# Reshaping a Minibinder for Alligator Interleukin-18-Binding Protein

The surface this binder covers on alligator interleukin-18-binding protein is built largely from strands and loops, with hydrophobic side chains lying among charged ones. The binder is a three-helix protein of 64 residues. All structures and binding outcomes here are predictions from modeled complexes, not measurements.

Target sequence: MCSPGADPRSAGAWLPLVLLCGCVQLCRTDASSKLLPEIIYPLKPLPRPALGANFSVSCEAKSAFRDMTIMYWLANLSFVEKLYPNGAVQEGAVRKEPTGTGVVMQRELRFKAFSNKDLNTHFMCVVKNPAGVATTTLQWQPETAAGTEGPVQDSLHS

Starting binder: DEVEEILEIFSDEELEEILKDMIPFNENLIEEIKKSNNPEKIREMLKAIQYFLRFLILFLKKNA

In silico complex, binder last:
């Protein structure tokens, strides 16, 4: 934040502002590296949805460019609607939330009825802006039928 | 307008770096458009290219 009080008539208060003009160089050192898109989520394997479940996951990313940032999902390196023309898996619309001069973007990947085909499909979120590209791949946690049995099986008594 | 905001926030040197990066970005978007059969995504990519062209025009006017 290099925004001085802007009242030049205050005596003496503006000498520090002249010295702060050197701070402009600090703002410049961040430009190129801080402009790369940054994927916030998903970054870790997700719990596996139950087969048949209606499930969605959002790709979330930060970018310095509100209107020049592109976000989309790929399924096996093709657009989702190419691998899923019947709509069993679909993208949602891009949602944007301003953050100062930049944006946080989200785009859902929606599974109408999660299936074994989906487990075997490579899903990748791609985020591009003028400074570069970020990607992340959906990974599912290994699923063993962990411990959700009803408390029941002690009915040895009739 | 985001383009006007970017032109005021960044220095001319930073804007020149951004412009240089936008060229390969737009070339990449054009290649993606050629491969896509999704009209909605094509429109999103064309919109981003439109913003770049507007940025270029306004930057050149400001430095003319």
């Amino acid at each position: 934040m290099c925004s001085p009080g802007a009242d030049p008539r205050s005596a003496g208060a503006w000498l520090p502002l002249v010295l702060l003009c050197g701070c402009v160089q600090l703002c410049r050192t961040d430009a190129s590296s801080k402009l790369l898109p940054e994927i916030i989520y998903p970054l870790k394997p997700l719990p596996r949805p139950a087969l048949g479940a209606n499930f969605s996951v959002s790709c979330e990313a930060k970018s310095a460019f509100r209107d020049m940032t592109i976000m989309y999902w790929l399924a096996n390196l093709s657009f989702v609607e190419k691998l899923y023309p019947n709509g069993a898996v679909q993208e949602g619309a891009v949602r944007k939330e301003p953050t100062g001069t930049g944006v946080v973007m989200q785009r859902e990947l929606r599974f109408k009825a999660f299936s074994n085909k989906d487990l075997n499909t490579h899903f990748m979120c791609v985020v591009k802006n003028p400074a570069g590209v970020a990607t992340t791949t959906l990974q599912w946690q290994p699923e063993t039928a962990a411990g959700t049995e009803g408390p029941v099986q002690d009915s040895l008594h009739s | 307008d985001e383009v006007e905001e970017i032109l005021e926030i960044f220095s001319d040197e930073e804007l020149e770096e951004i412009l240089k990066d936008m060229i390969p970005f737009n070339e990449n978007l054009i290649e993606e458009i050629k491969k896509s059969n999704n009209p909605e995504k094509i429109r999103e990519m064309l919109k981003a290219i439109q913003y770049f062209l507007r940025f270029l025009i306004l930057f050149l006017k400001k430095n003319a």

Each mutant is made from the incumbent, the best design so far, and compared with it. Residues belong to the binder unless identified as the target's.

## 1. F25→A

Q: Any binding penalty from F25→A?

A: Yes, a large predicted penalty. F25, in helix 2, rests against target K128, N129 and P130. Alanine cuts the aromatic side chain back to a methyl group, and the mutant has no reliable bound position. The ring probably supplies a broad surface that seats this helix.

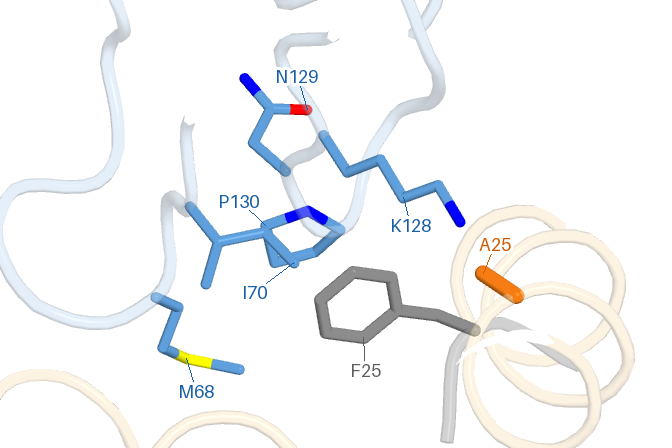
F25→A near target K128, N129 and P130, with the old side chain gray, the new one orange and target residues blue. The close-ups each come from a single predicted structure, whose polar contacts are dashed; the text goes by what most predictions agree on, which may be fewer bonds.

## 2. S36→M

Q: Would you expect S36→M to help this binder engage the target?

A: No, it should hinder engagement severely. S36 sits in the loop between helices 2 and 3, touching target F79. With methionine, no convincing complex emerges. Its long side chain may not fit where the loop approaches the target.

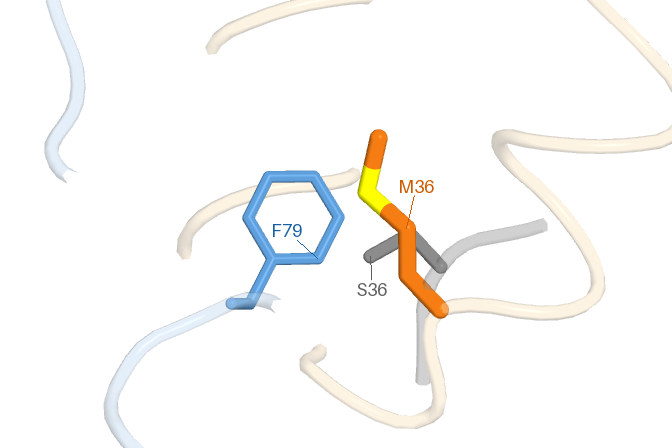
S36→M beside target F79, with the mutant laid onto the earlier design's pose.

## 3. M45→V

Q: What does M45→V do to binding?

A: It greatly weakens predicted binding. M45 extends from helix 3 onto target Y72, whereas the valine mutant cannot be placed with confidence. Valine is shorter, branches near the backbone and suits helices less well, so both reach and helix stability may suffer.

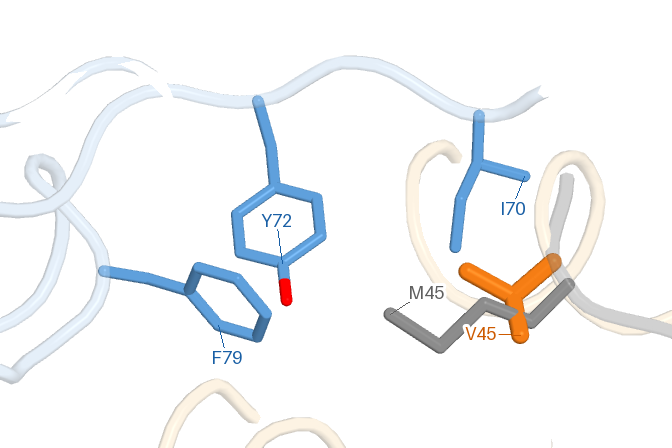
M45→V with target I70, Y72 and F79.

## 4. E5→V

Q: Does E5→V carry a binding penalty?

A: Yes, a penalty is predicted. E5, in helix 1, forms a salt bridge with target R66. Uncharged valine finds no lasting partner, and binder E14 also loses touch with target A31. The missing charge pair is the likeliest cause.

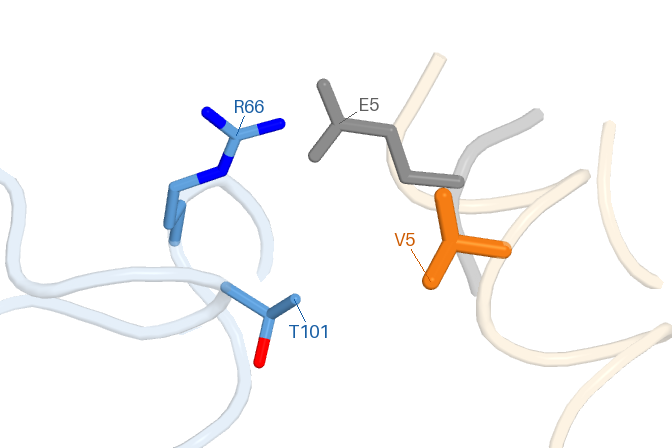
E5→V with target R66 and T101.

## 5. I9→S, E14→S and L29→F

Q: Would you expect I9→S, E14→S and L29→F together to help engagement?

A: No, they should hinder it badly. In the incumbent, I9 of helix 1 meets target T101, while E14 and L29 of helix 2 meet target A31 and I70, respectively. The mutant has no dependable docking arrangement. The serines may remove useful packing, or phenylalanine may crowd target I70, but their effects cannot be separated.

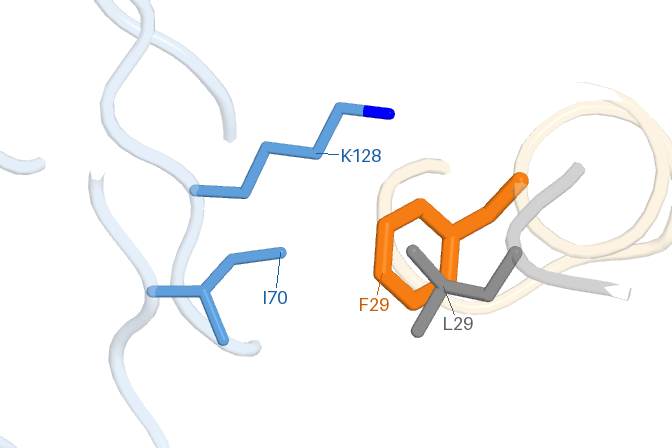
L29→F with target I70 and K128.

## 6. M22→I, K41→A and Y51→Q

Q: What do M22→I, K41→A and Y51→Q do to binding?

A: They sharply weaken modeled binding. M22, in helix 2, lies against target M68 and P130. In helix 3, Y51 contacts target D67 and M68, while K41 lies along target Y72 and F79 and forms salt bridges with target E81 and E91. No trustworthy complex remains after the substitutions. Losing lysine's charge is a plausible cause, though any of the three could contribute.

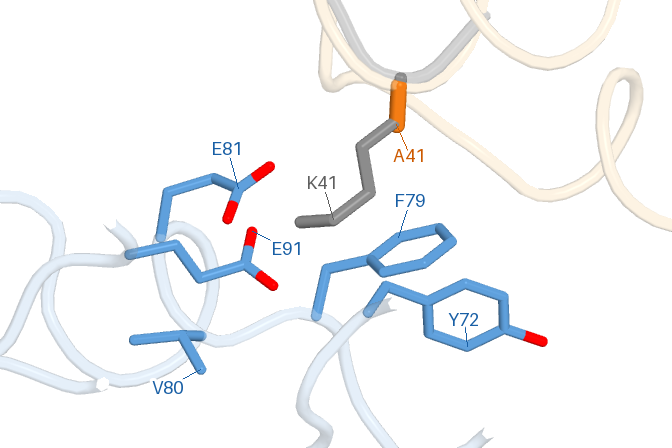
K41→A near target Y72, F79, E81 and E91, with the mutant laid onto the earlier design's pose.

## 7. F25→Q

Q: Any binding cost from F25→Q?

A: Yes, predicted binding drops. The ring's packing against target K128, N129 and P130 gives way to a hydrogen bond with the target N129 backbone and contact with target G132 and V133. Elsewhere, E2 gains a hydrogen bond to the target M68 backbone, E14 leaves target A31, and K41 nears the like-charged target R107. Glutamine seems to preserve more of the interface than alanine, without replacing a flat hydrophobic face.

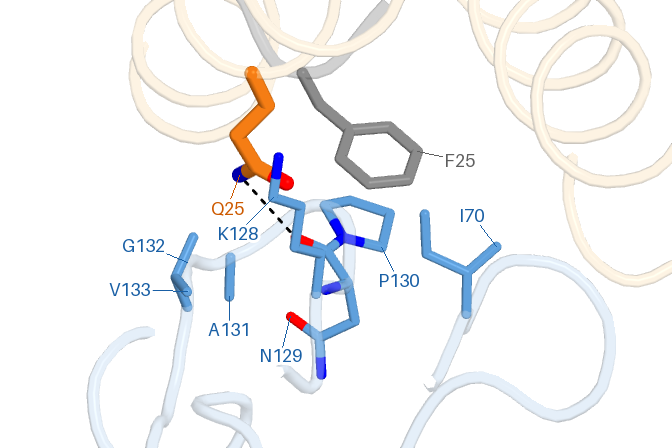
F25→Q with target K128, N129, P130, G132 and V133.

## 8. K41→D

Q: Would you expect K41→D to help the binder engage?

A: No, it should be a major hindrance. Lysine's salt bridges with target E81 and E91 are no longer possible, and the mutant has no well-defined placement. Aspartate probably repels those glutamates, and it lacks the long carbon chain that lay against target Y72 and F79.

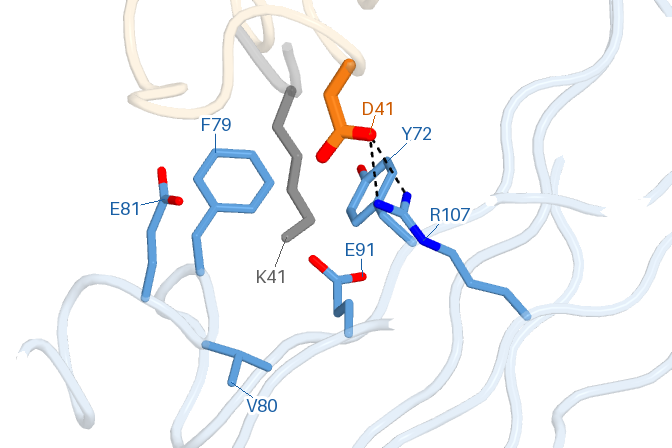
K41→D with target Y72, F79, E81 and E91.

## 9. K41→R

Q: What does K41→R do to binding?

A: It weakens predicted binding. Arginine keeps the salt bridges with target E81 and E91 and the contact with target F79. However, it loses target Y72 and comes close to the positive target R107. Charge alone appears insufficient: lysine's slimmer tip may fit this site better.

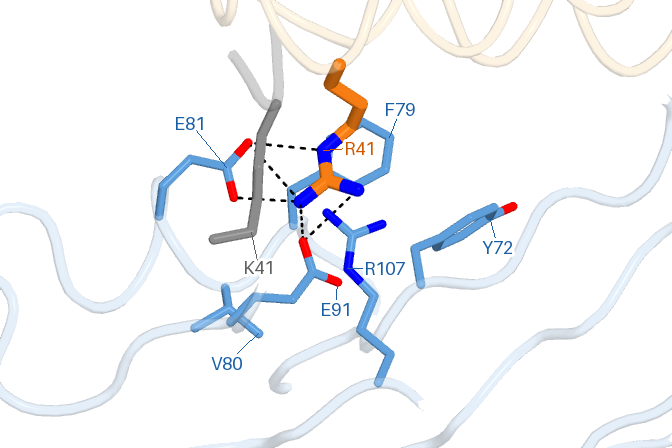
K41→R with target Y72, F79, E81, E91 and R107.

## 10. S36→T

Q: Any binding penalty from S36→T?

A: None; it's a predicted bonus, and this mutant becomes the incumbent. Threonine stays against target F79 and adds a hydrogen bond to target E81. Nearby, K35 now touches target F79, and K41 settles against target E91. Unlike methionine, threonine keeps a hydroxyl and adds only a methyl group, which may refine the loop's fit without crowding it.

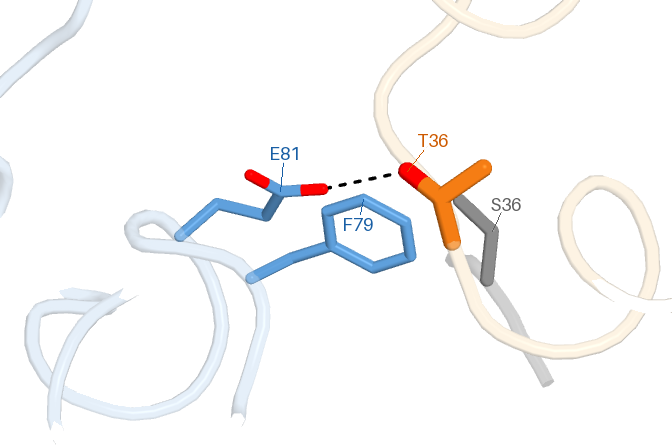
S36→T with target F79 and E81.

## 11. N28→H

Q: Would you expect N28→H to improve engagement?

A: No, it should hinder engagement. N28, in helix 2, hydrogen-bonds to target K128. Histidine keeps that bond and also leans on the lysine. Elsewhere, F10 gains contact with target L35, while E32 loses its packing against target Y72. The larger ring may unsettle its neighbors, but these mixed changes do not clearly explain the decline.

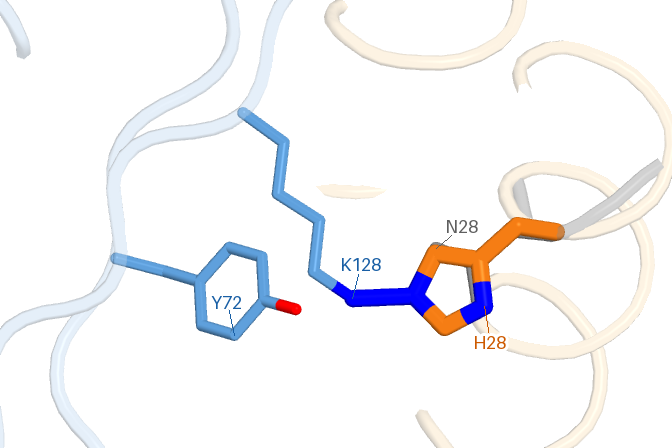
N28→H with target Y72 and K128.

## 12. F25→L, N37→D and A48→R

Q: What happens to binding with F25→L, N37→D and A48→R?

A: Computed binding becomes much weaker. F25 in the incumbent presses against target M68, K128, N129 and P130, but leucine only grazes target N129, P130 and V133. Loop residue 37 loses its faint contact with target E81. In helix 3, arginine at 48 makes only glancing contacts, as alanine did, now including the positive target K128.

L29, E32 and K35 also lose their packing against target I70, Y72 and F79, respectively, and K41 nears target R107. E2 and F10 gain contacts with target M68 and L35. Helix 2 appears to loosen, though no single substitution can be blamed.

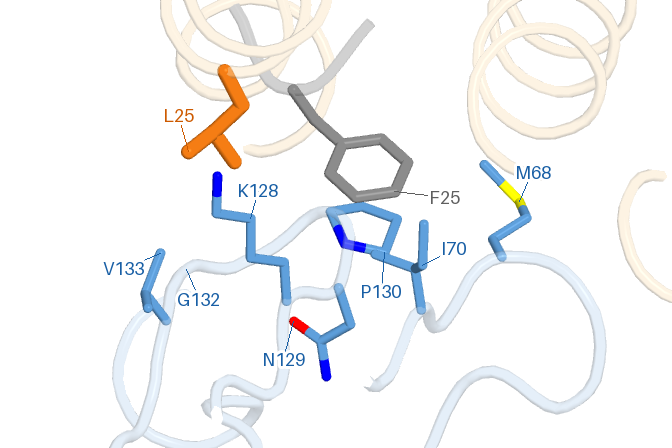
F25→L with target M68, K128, N129, P130 and V133.

## 13. I18→L

Q: Is there a binding penalty for I18→L?

A: None; a gain is predicted, and I18→L joins S36→T in the incumbent. I18, in helix 2, touches target L35 and F65 in the starting design but has no consistent contact once T36 is present. Leucine restores packing against target F65. It is the same size as isoleucine but branches farther from the backbone, which may bring it closer to the aromatic ring.

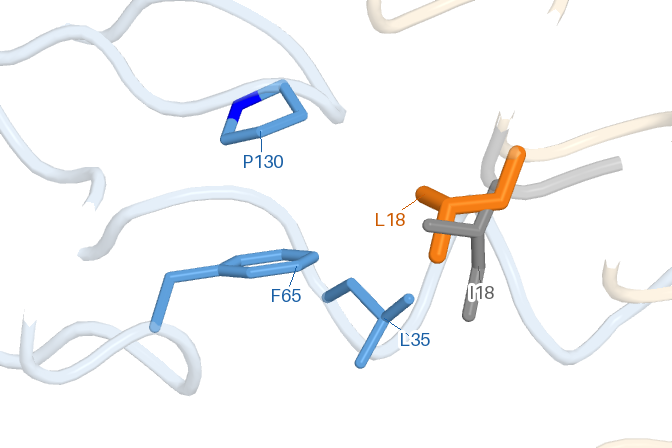
I18→L with target L35, F65 and P130.

## 14. F52→Y

Q: Would you expect F52→Y to help this binder engage the target?

A: No, it should hinder engagement greatly. Either ring at this helix 3 position merely brushes target M68. With tyrosine, however, F25 loses contact with target M68, and E32 loses its packing against target Y72. The effect therefore looks indirect: the added hydroxyl may disturb how the binder's helices fit together.

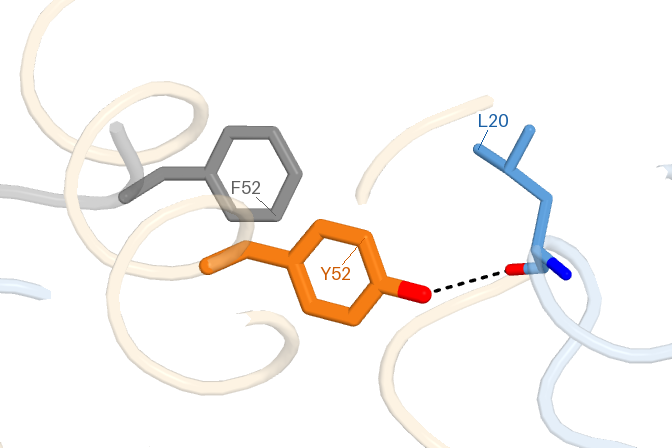
F52→Y with target L20.

## 15. D21→M

Q: What does D21→M do to binding?

A: Nothing notable; predicted binding holds steady, and the incumbent stays. D21, in helix 2, only skims target P130, whereas methionine lies against target P130 and A131. Y51 gains a hydrogen bond to target D67 but leaves target M68, and I6 leaves target F65. The gains and losses may cancel.

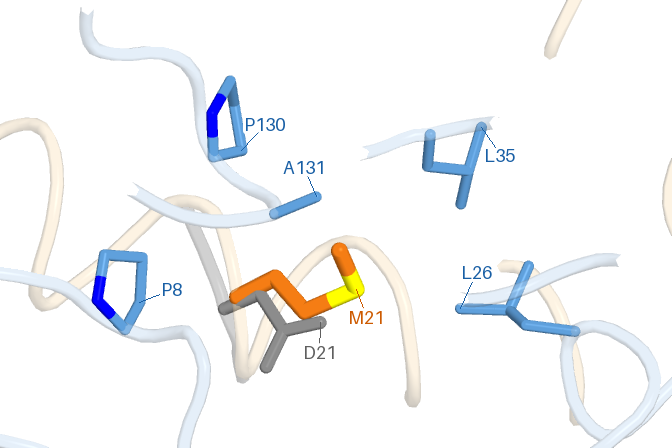
D21→M near target P130 and A131, with the old binder laid onto the new pose.

## 16. K20→E, N37→G and Y51→Q

Q: Any binding penalty from K20→E, N37→G and Y51→Q?

A: None; together they bring a predicted bonus, and all three enter the incumbent. Position 20, in helix 2, has no persistent target contact before or after. N37 scarcely reaches target E81, but G37 hydrogen-bonds to it through the backbone, as binder N38 now does too. Glycine's flexibility may let the loop turn toward that glutamate.

Q51 retains tyrosine's contacts with target D67 and M68. Elsewhere, E2 gains packing against target M68, and D21 forms a salt bridge with target R28. Credit belongs to the set, and Y51→Q also appears in the much poorer mutant 6, so its own effect is unknown.

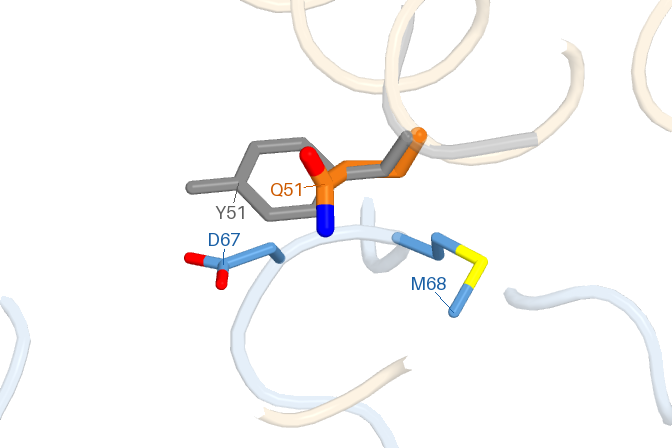
Y51→Q with target D67 and M68.

## The resulting design

Mutant 16 is the best design overall. It carries I18→L, K20→E, S36→T, N37→G and Y51→Q, has a confidently modeled interface, and is predicted to bind far better than the starting binder.

Final binder: DEVEEILEIFSDEELEELLEDMIPFNENLIEEIKKTGNPEKIREMLKAIQQFLRFLILFLKKNA

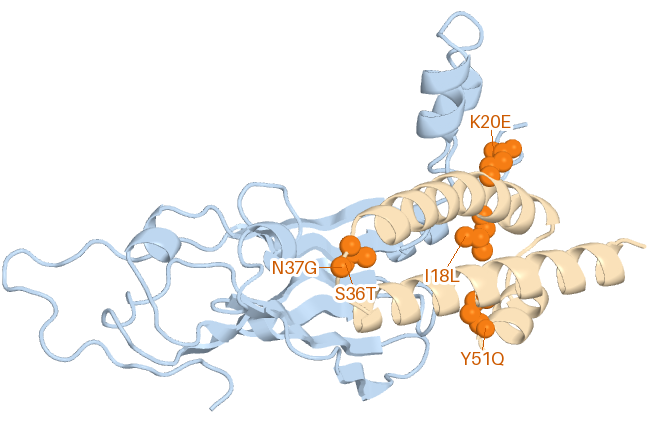
The final complex, with the target pale blue, the binder pale orange and side chains that differ from the start as orange spheres.

## What this target wants

The predictions favor a hydrophobic center: phenylalanine at binder position 25 against target M68 and K128 through P130, methionine at 45 against target I70 and Y72, and leucine at 18 against target F65. Binder M22 and L29 add to this surface, although neither is tested alone.

Around that center, they favor matched polar partners: lysine at 41 for target E81 and E91, glutamate at 5 for target R66, and asparagine over histidine at 28 for target K128. The loop facing target F79 and E81 does best with a compact, hydroxyl-bearing threonine at 36. Glycine at 37 is supported only as part of a combination.

The predictions argue against shrinking the side chains at 25 or 45, removing the charge at 5, placing a long methionine at 36, or putting an acid at 41. Even the conservative K41→R and F52→Y are disfavored, suggesting that this surface asks for the right shape as well as the right chemistry.